Student: The target is large ribosomal subunit protein uL1 from Thermus thermophilus.

Target sequence: PKHGKRYRALLEKVDPNKIYTIDEAAHLVKELATAKFDETVEVHAKLGIDPRRSDQNVRGTVSLPHGLGKQVRVLAIAKGEKIKEAEEAGADYVGGEEIIQKILDGWMDFDAVVATPDVMGAVGSKLGRILGPRGLLPNPKAGTVGFNIGEIIREIKAGRIEFRNDKTGAIHAPVGKASFPPEKLADNIRAFIRALEAHKPEGAKGTFLRSVYVTTTMGPSVRINPHS

Starting minibinder: EPEFTYAELEKVWDERREELLEDFDRQYRERGGEGGPEDDDYALAEWMEEAIRRVKRELRERR

The two are predicted to dock like this:
């Protein structure tokens, strides 16, 4: 079989026919996270949408009340007084257009990139091929482009995440680490689910959250009741 | 000397952002683009430059 003894032992702890409450799942994932590293906890939802229709795509952001449990290294690209604003907001790296060449030379020591609108012409044209495929290119719909650069940086540092459905109509997001207290995981899971429901397209028919699962990086999935 | 302060730019940007993004989406679809314009790196760069031009034009009209 494809699964080793460790994974199969974890499967025995999960009832495949049970829909767990959010609190039950938060406790259970801590038991399922047996890897030697602090596993990321993710939520996966199958949405009642037609992802081929542009008006039924689900995209947005949500601030997780307890953060993600990891430090997000933020690069801000800005001009003038916005450089100082970005520094004061806690960006790990700040620069003007000159930092573009550093990235072209191979420097990639950041986890998120934010930019003011007035630099995006240069950022998009010169860095799009590098940052786009990695999901790092700033864009206004992801909330990573704006003149309010300090606010954006503070939100990302505080645990704001972006979500967007894939081509199959599923959506996935990190909600913390296995080491989080279960109460914090539950709060983050609820915040993400509330954000999904707030972004339900008006044209979507039927049940919007068809199924919701919580997983750890290396563990089996746990089906949850999103309204619990 | 910059023509407009960041405070002026930010105010108009905040007021027009949703409208500008909707215009970008529509224009991108009319040219046969798939997904949103922010998923096409060159289209995004071009549209951000155009967005800034529109913000500055509106600021000139307000004066």
């Amino acid at each position: 079989p494809k699964h080793g003894k460790r994974y199969r032992a974890l499967l025995e702890k999960v009832d495949p026919n049970k829909i767990y409450t959010i609190d039950e799942a938060a406790h259970l994932v801590k038991e399922l996270a047996t890897a030697k590293f602090d596993e990321t906890v993710e939520v996966h939802a199958k949405l009642g949408i037609d992802p081929r229709r542009s008006d039924q795509n689900v995209r947005g952001t949500v601030s997780l009340p307890h953060g993600l449990g990891k430090q997000v290294r933020v690069l801000a690209i800005a001009k003038g007084e916005k450089i100082k604003e970005a520094e004061e907001a806690g960006a790990d790296y700040v620069g003007g257009e000159e930092i573009i060449q550093k990235i072209l030379d191979g420097w990639m020591d950041f986890d998120a990139v934010v930019a003011t609108p007035d630099v995006m012409g240069a950022v998009g044209s010169k860095l799009g091929r590098i940052l786009g495929p990695r999901g790092l290119l700033p864009n206004p719909k992801a909330g990573t482009v704006g003149f309010n650069i300090g606010e954006i940086i503070r939100e990302i540092k505080a645990g704001r995440i972006e979500f967007r459905n894939d081509k199959t109509g599923a959506i996935h997001a990190p909600v913390g680490k296995a080491s989080f207290p279960p109460e914090k995981l539950a709060d983050n899971i609820r915040a993400f689910i509330r954000a999904l429901e707030a972004h339900k397209p008006e044209g979507a028919k039927g049940t919007f959250l068809r199924s919701v699962y919580v997983t750890t990086t290396m563990g089996p999935s746990v089906r949850i009741n999103p309204h619990s | 000397e910059p023509e407009f302060t960041y405070a002026e730019l930010e105010k108009v940007w905040d007021e027009r952002r949703e409208e500008l993004l909707e215009d970008f989406d529509r224009q991108y679809r009319e040219r046969g683009g798939e997904g949103g314009p922010e998923d096409d790196d060159y289209a995004l760069a071009e549209w951000m430059e155009e967005a800034i031009r529109r913000v500055k034009r509106e600021l000139r009209e307000r004066r």

All structures and binding effects here are inferred by computation, not observed.

What does M48W do? The binder's M48, in helix 2, rests against the target's P117, M120 and P140.

Tutor: The predicted effect is neutral, so the starting design remains the reference, the best design so far. Tryptophan keeps those contacts and reaches target V145, but the binder shifts and loses salt bridges to target K82 and R59. The gains and losses may cancel.

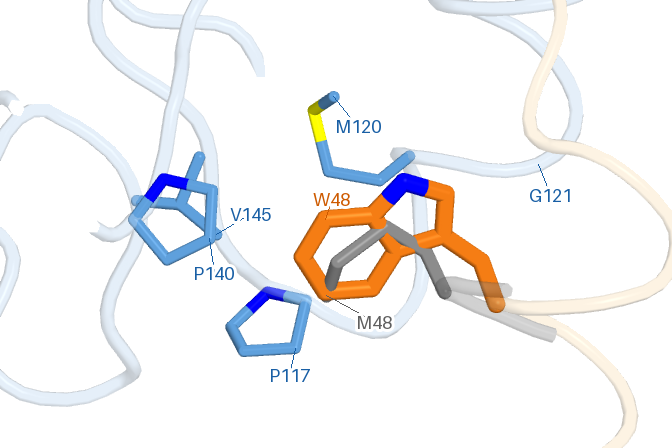
M48W beside target P117, M120, P140 and V145, with the old side chain gray, the new one orange and the target's residues blue. Only one of the repeated predictions is pictured each time, with dashes for its possible hydrogen bonds; the text counts only contacts that most of the models share.

Student: What about W13F? W13, in binder helix 1, lies against target P117 and F147.

Tutor: This mutant scores below the reference. Phenylalanine touches both partners, so the contacts offer no clear explanation. In this background, the smaller ring may cover the nonpolar patch less well.

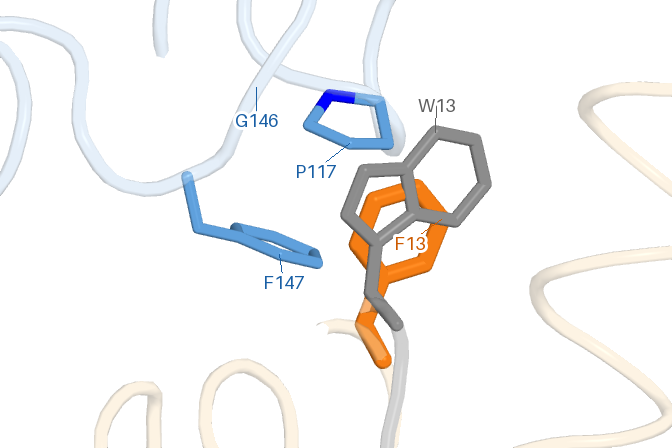
W13F with target P117, G146 and F147.

Student: And A7E/G33Y/Y42R? Binder A7 in helix 1 and G33 in the loop have no stable contacts, while Y42 in helix 2 grazes target S125.

Tutor: Affinity is expected to stay about the same, and none of the edits is kept. No new side chain steadily engages the target, and their individual effects cannot be separated here.

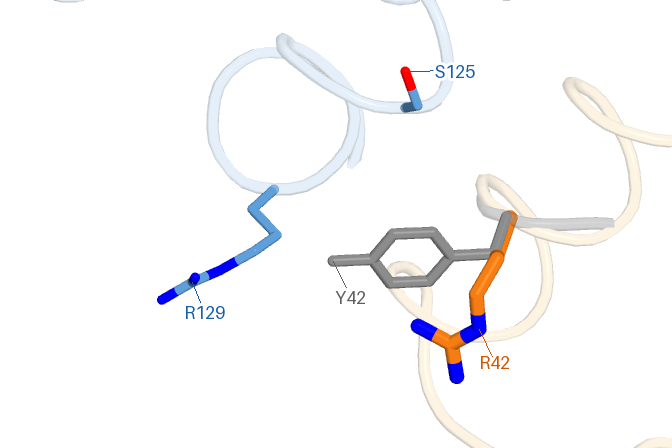
Y42R, from the triple mutant, near target S125 and R129.

Student: What if W13V replaces the binder's ring against target P117 and F147?

Tutor: That is expected to reduce affinity greatly, so W13 stays. Valine still meets F147 but loses P117. A short, branched side chain probably cannot span the two.

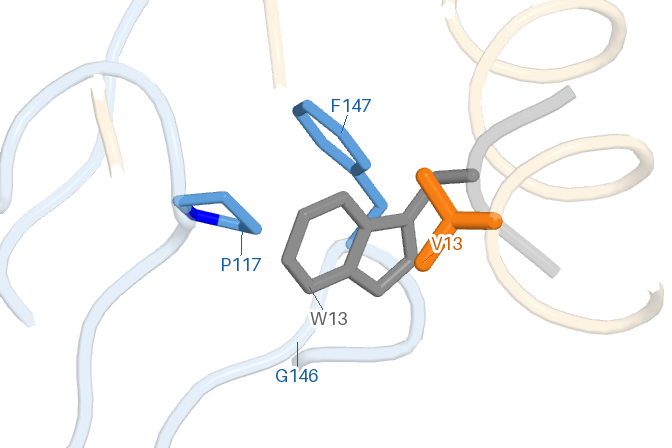
W13V with target P117, G146 and F147.

Student: How does Y42R fare alone, replacing the binder's light contact with target S125?

Tutor: It scores above the reference and takes its place. Arginine has no steady partner, so the contacts do not explain the gain. The comparison suggests that A7E and G33Y, separately or together, offset its benefit in the triple mutant.

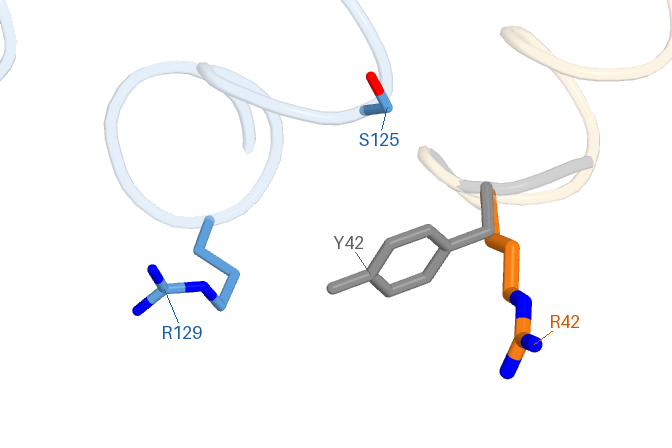
Y42R near target S125 and R129.

Student: What about Y6D/E10I/A45H? In binder helix 1, Y6 touches target K79, E81, K82, D118 and F147 and hydrogen-bonds to D118. Binder E10 forms a salt bridge with target K82 and touches F147 and N148. In helix 2, A45 sits against target G121, G124 and S125.

Tutor: The predicted effect is strongly negative, and the reference stands. The mutant cannot be placed reliably on the target, so its contacts are unknown. Losing a ring, removing a charge pair and crowding a close fit could each contribute.

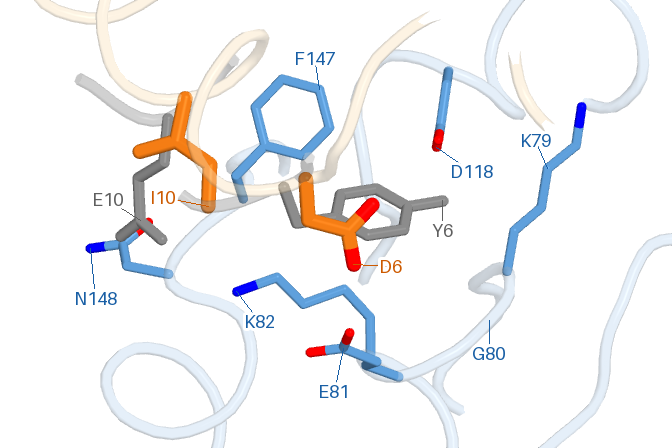
Y6D/E10I with target K79, E81, K82, D118, F147 and N148.

Student: And I52M? Binder I52, in helix 2, contacts target P117, D118 and F147.

Tutor: This edit is expected to enhance affinity, and it joins Y42R in the reference. Methionine has the same three partners. Its longer, unbranched chain may settle among them more comfortably, though the contacts alone do not show this.

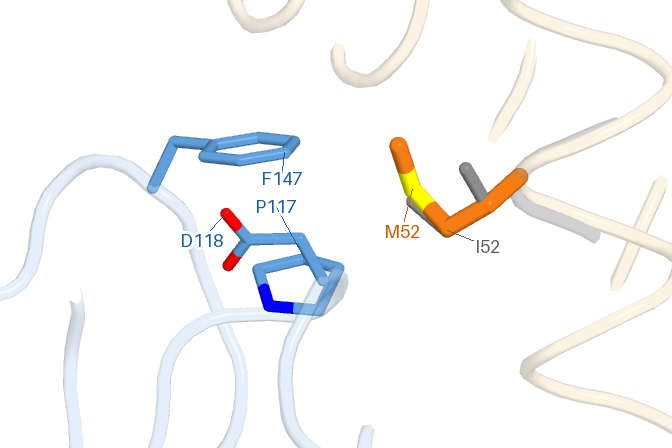
I52M among target P117, D118 and F147.

Student: Binder D25, in helix 1, forms a salt bridge with target K141. What does D25E do?

Tutor: The mutant is expected to be a weaker binder, so D25 stays. Glutamate keeps the bridge, but binder E38 loses its own bridge to K141, and binder L21 moves from target P140 to K141. The extra length may disturb the arrangement around that lysine even though the charge is unchanged.

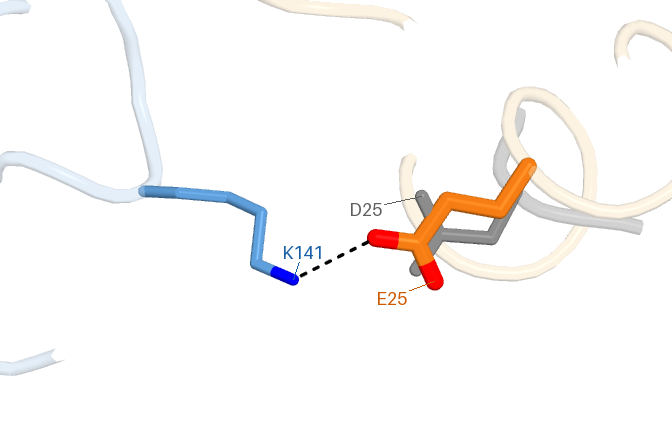
D25E beside target K141.

Student: What does W13F do on the current reference, where binder W13 still lies against target P117 and F147?

Tutor: It scores about level, and W13 is retained. Phenylalanine again keeps both partners. The edit scores below the reference in the starting background, so its cost appears to depend on context. Binder M52 shares this patch and might compensate, but the backgrounds also differ at position 42.

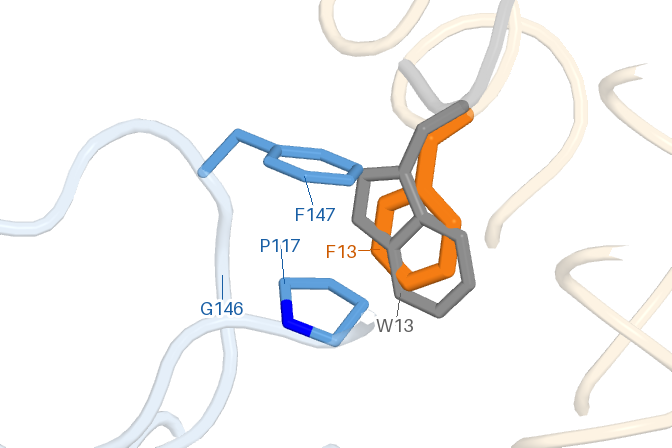
W13F beside target P117, G146 and F147.

Student: What about E10L? Binder E10 pairs with target K82 and leans on F147.

Tutor: The mutant scores far below the reference and is set aside. Leucine touches target F147 and N148 but cannot form the salt bridge, and binder Y6 loses its packing against target D118. Nonpolar contact seems a poor substitute for an acid facing this lysine.

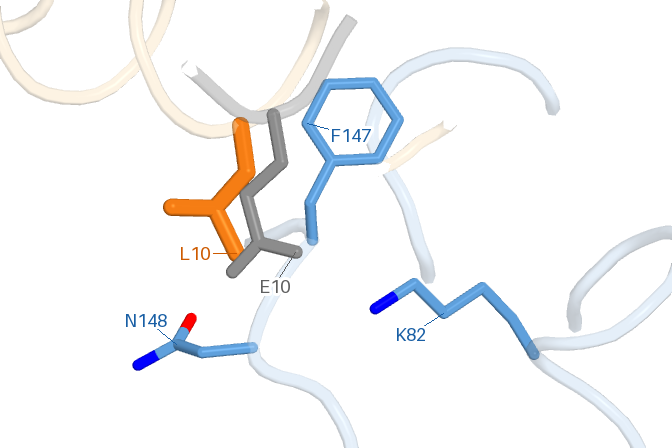
E10L with target K82, F147 and N148.

Student: And A45H alone, where the binder's alanine meets target G121, G124 and S125?

Tutor: The predicted effect is negative, so alanine stays. Histidine keeps those neighbours, but binder E38 loses contacts with target R59, N139 and K141. Glycines let helices approach closely, and a bulky ring there probably disturbs the fit further along.

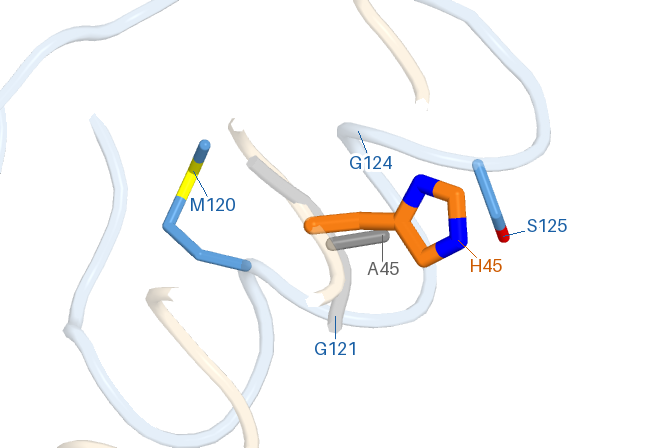
A45H against target G121, G124 and S125.

Student: Binder D39, in helix 2, forms salt bridges with target R59 and R164. What happens with D39E?

Tutor: Little change in affinity is expected, and the reference holds. Glutamate makes neither bridge, and the binder shifts, bringing its P37 against target N57 and its E38 against target G132. These new contacts may make up for the lost ones.

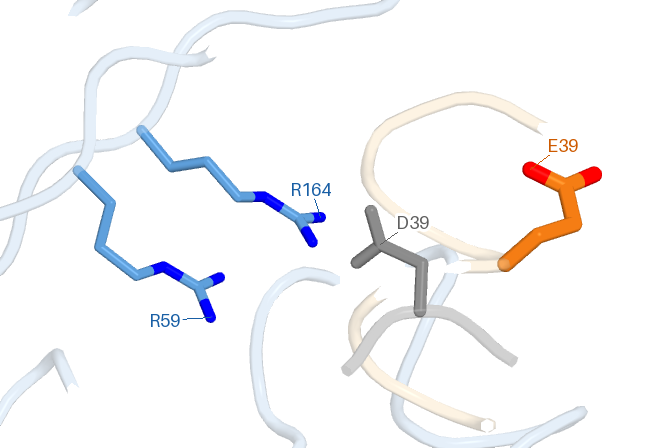
D39E near target R59 and R164.

Student: How about R29E/D39E/W47Y? Binder R29 in helix 1 brushes target S54, D39 pairs with those two arginines, and W47 in helix 2 rests on target P140.

Tutor: The predicted effect is neutral, so nothing is carried forward. Binder E29 sits near the like-charged target D55, while E39 and Y47 have no lasting contacts. The binder shifts, and new contacts may compensate, including its Y28 with target S54 and its P37 with target P51 and D166.

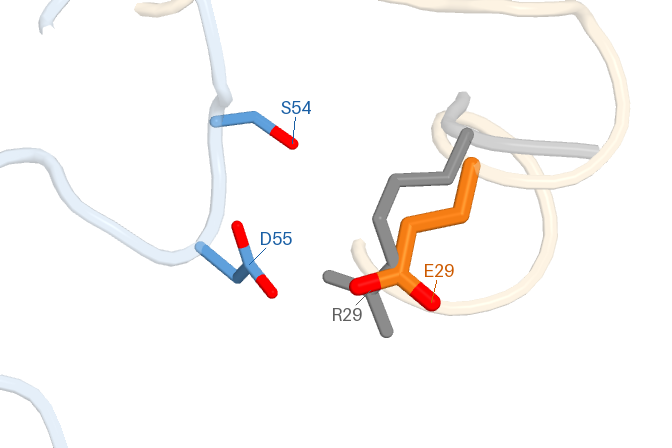
R29E near target S54 and D55.

Student: And R17L/P37I/D40Y? Binder R17 in helix 1 and D40 in helix 2 lack steady partners, and P37 in helix 2 only skims target K141.

Tutor: This mutant is expected to be a stronger binder and becomes the reference. In a shifted pose, binder I37 lies against target N57, R59 and R164. Binder Y40 touches target S54 and K141, hydrogen-bonding to the lysine, and L17 just reaches target P140. Broader packing by I37 and Y40 plausibly helps, since even charged side chains offer nonpolar stems, but no mutant isolates any of these edits.

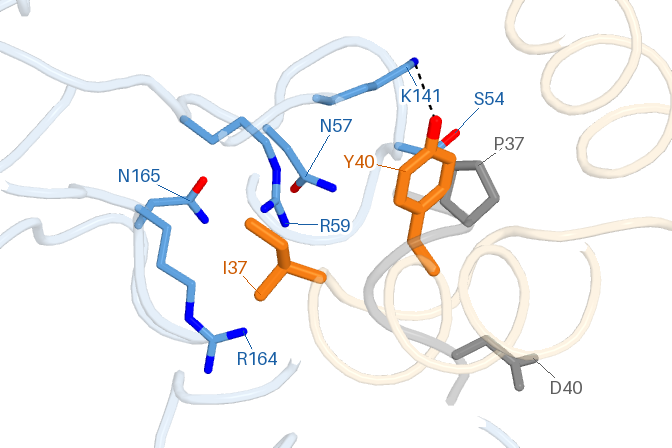
P37I/D40Y with target S54, N57, R59, K141 and R164, the old binder laid onto the new pose.

Student: Which design is best overall?

Tutor: The one carrying R17L/P37I/D40Y/Y42R/I52M. It scores far above the start, and its interface is predicted with confidence.

Final sequence: EPEFTYAELEKVWDERLEELLEDFDRQYRERGGEGGIEDYDRALAEWMEEAMRRVKRELRERR

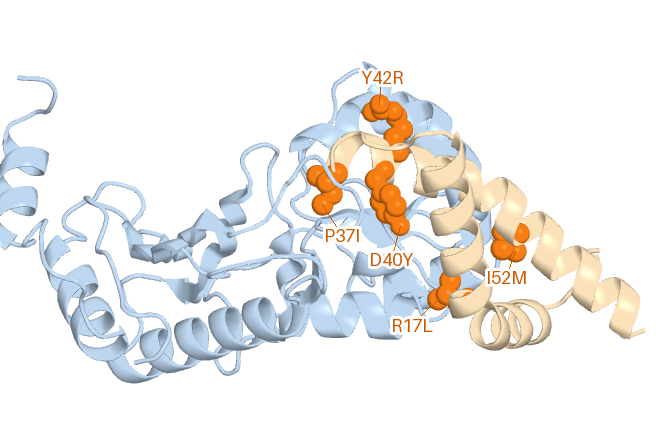
The whole final complex, with the target pale blue, the binder pale orange and the side chains that differ from the start as orange spheres.

Student: What does this target want from a binder?

Tutor: The predictions favor covering target P117, D118 and F147 with aromatic and nonpolar side chains. That means methionine over isoleucine at binder position 52 and a ring at 13, most dependably tryptophan. Binder Y6 adds packing and hydrogen bonds, though it is never edited alone, while L9 and M48 extend the nonpolar face.

They also favor acids facing the target's lysines: binder E10 for K82, and the shorter D25 for K141. In helix 2, they prefer a small residue at 45 and arginine at 42, which lies against target G128 and R129 in the final model. Binder I37 and Y40 are favored as a group with L17, in a pose where binder D41 takes over the salt bridges to target R59 and R164.

The edits to avoid, as predicted, are shrinking W13 to valine, making E10 nonpolar, lengthening D25 and placing a bulky residue such as histidine at 45.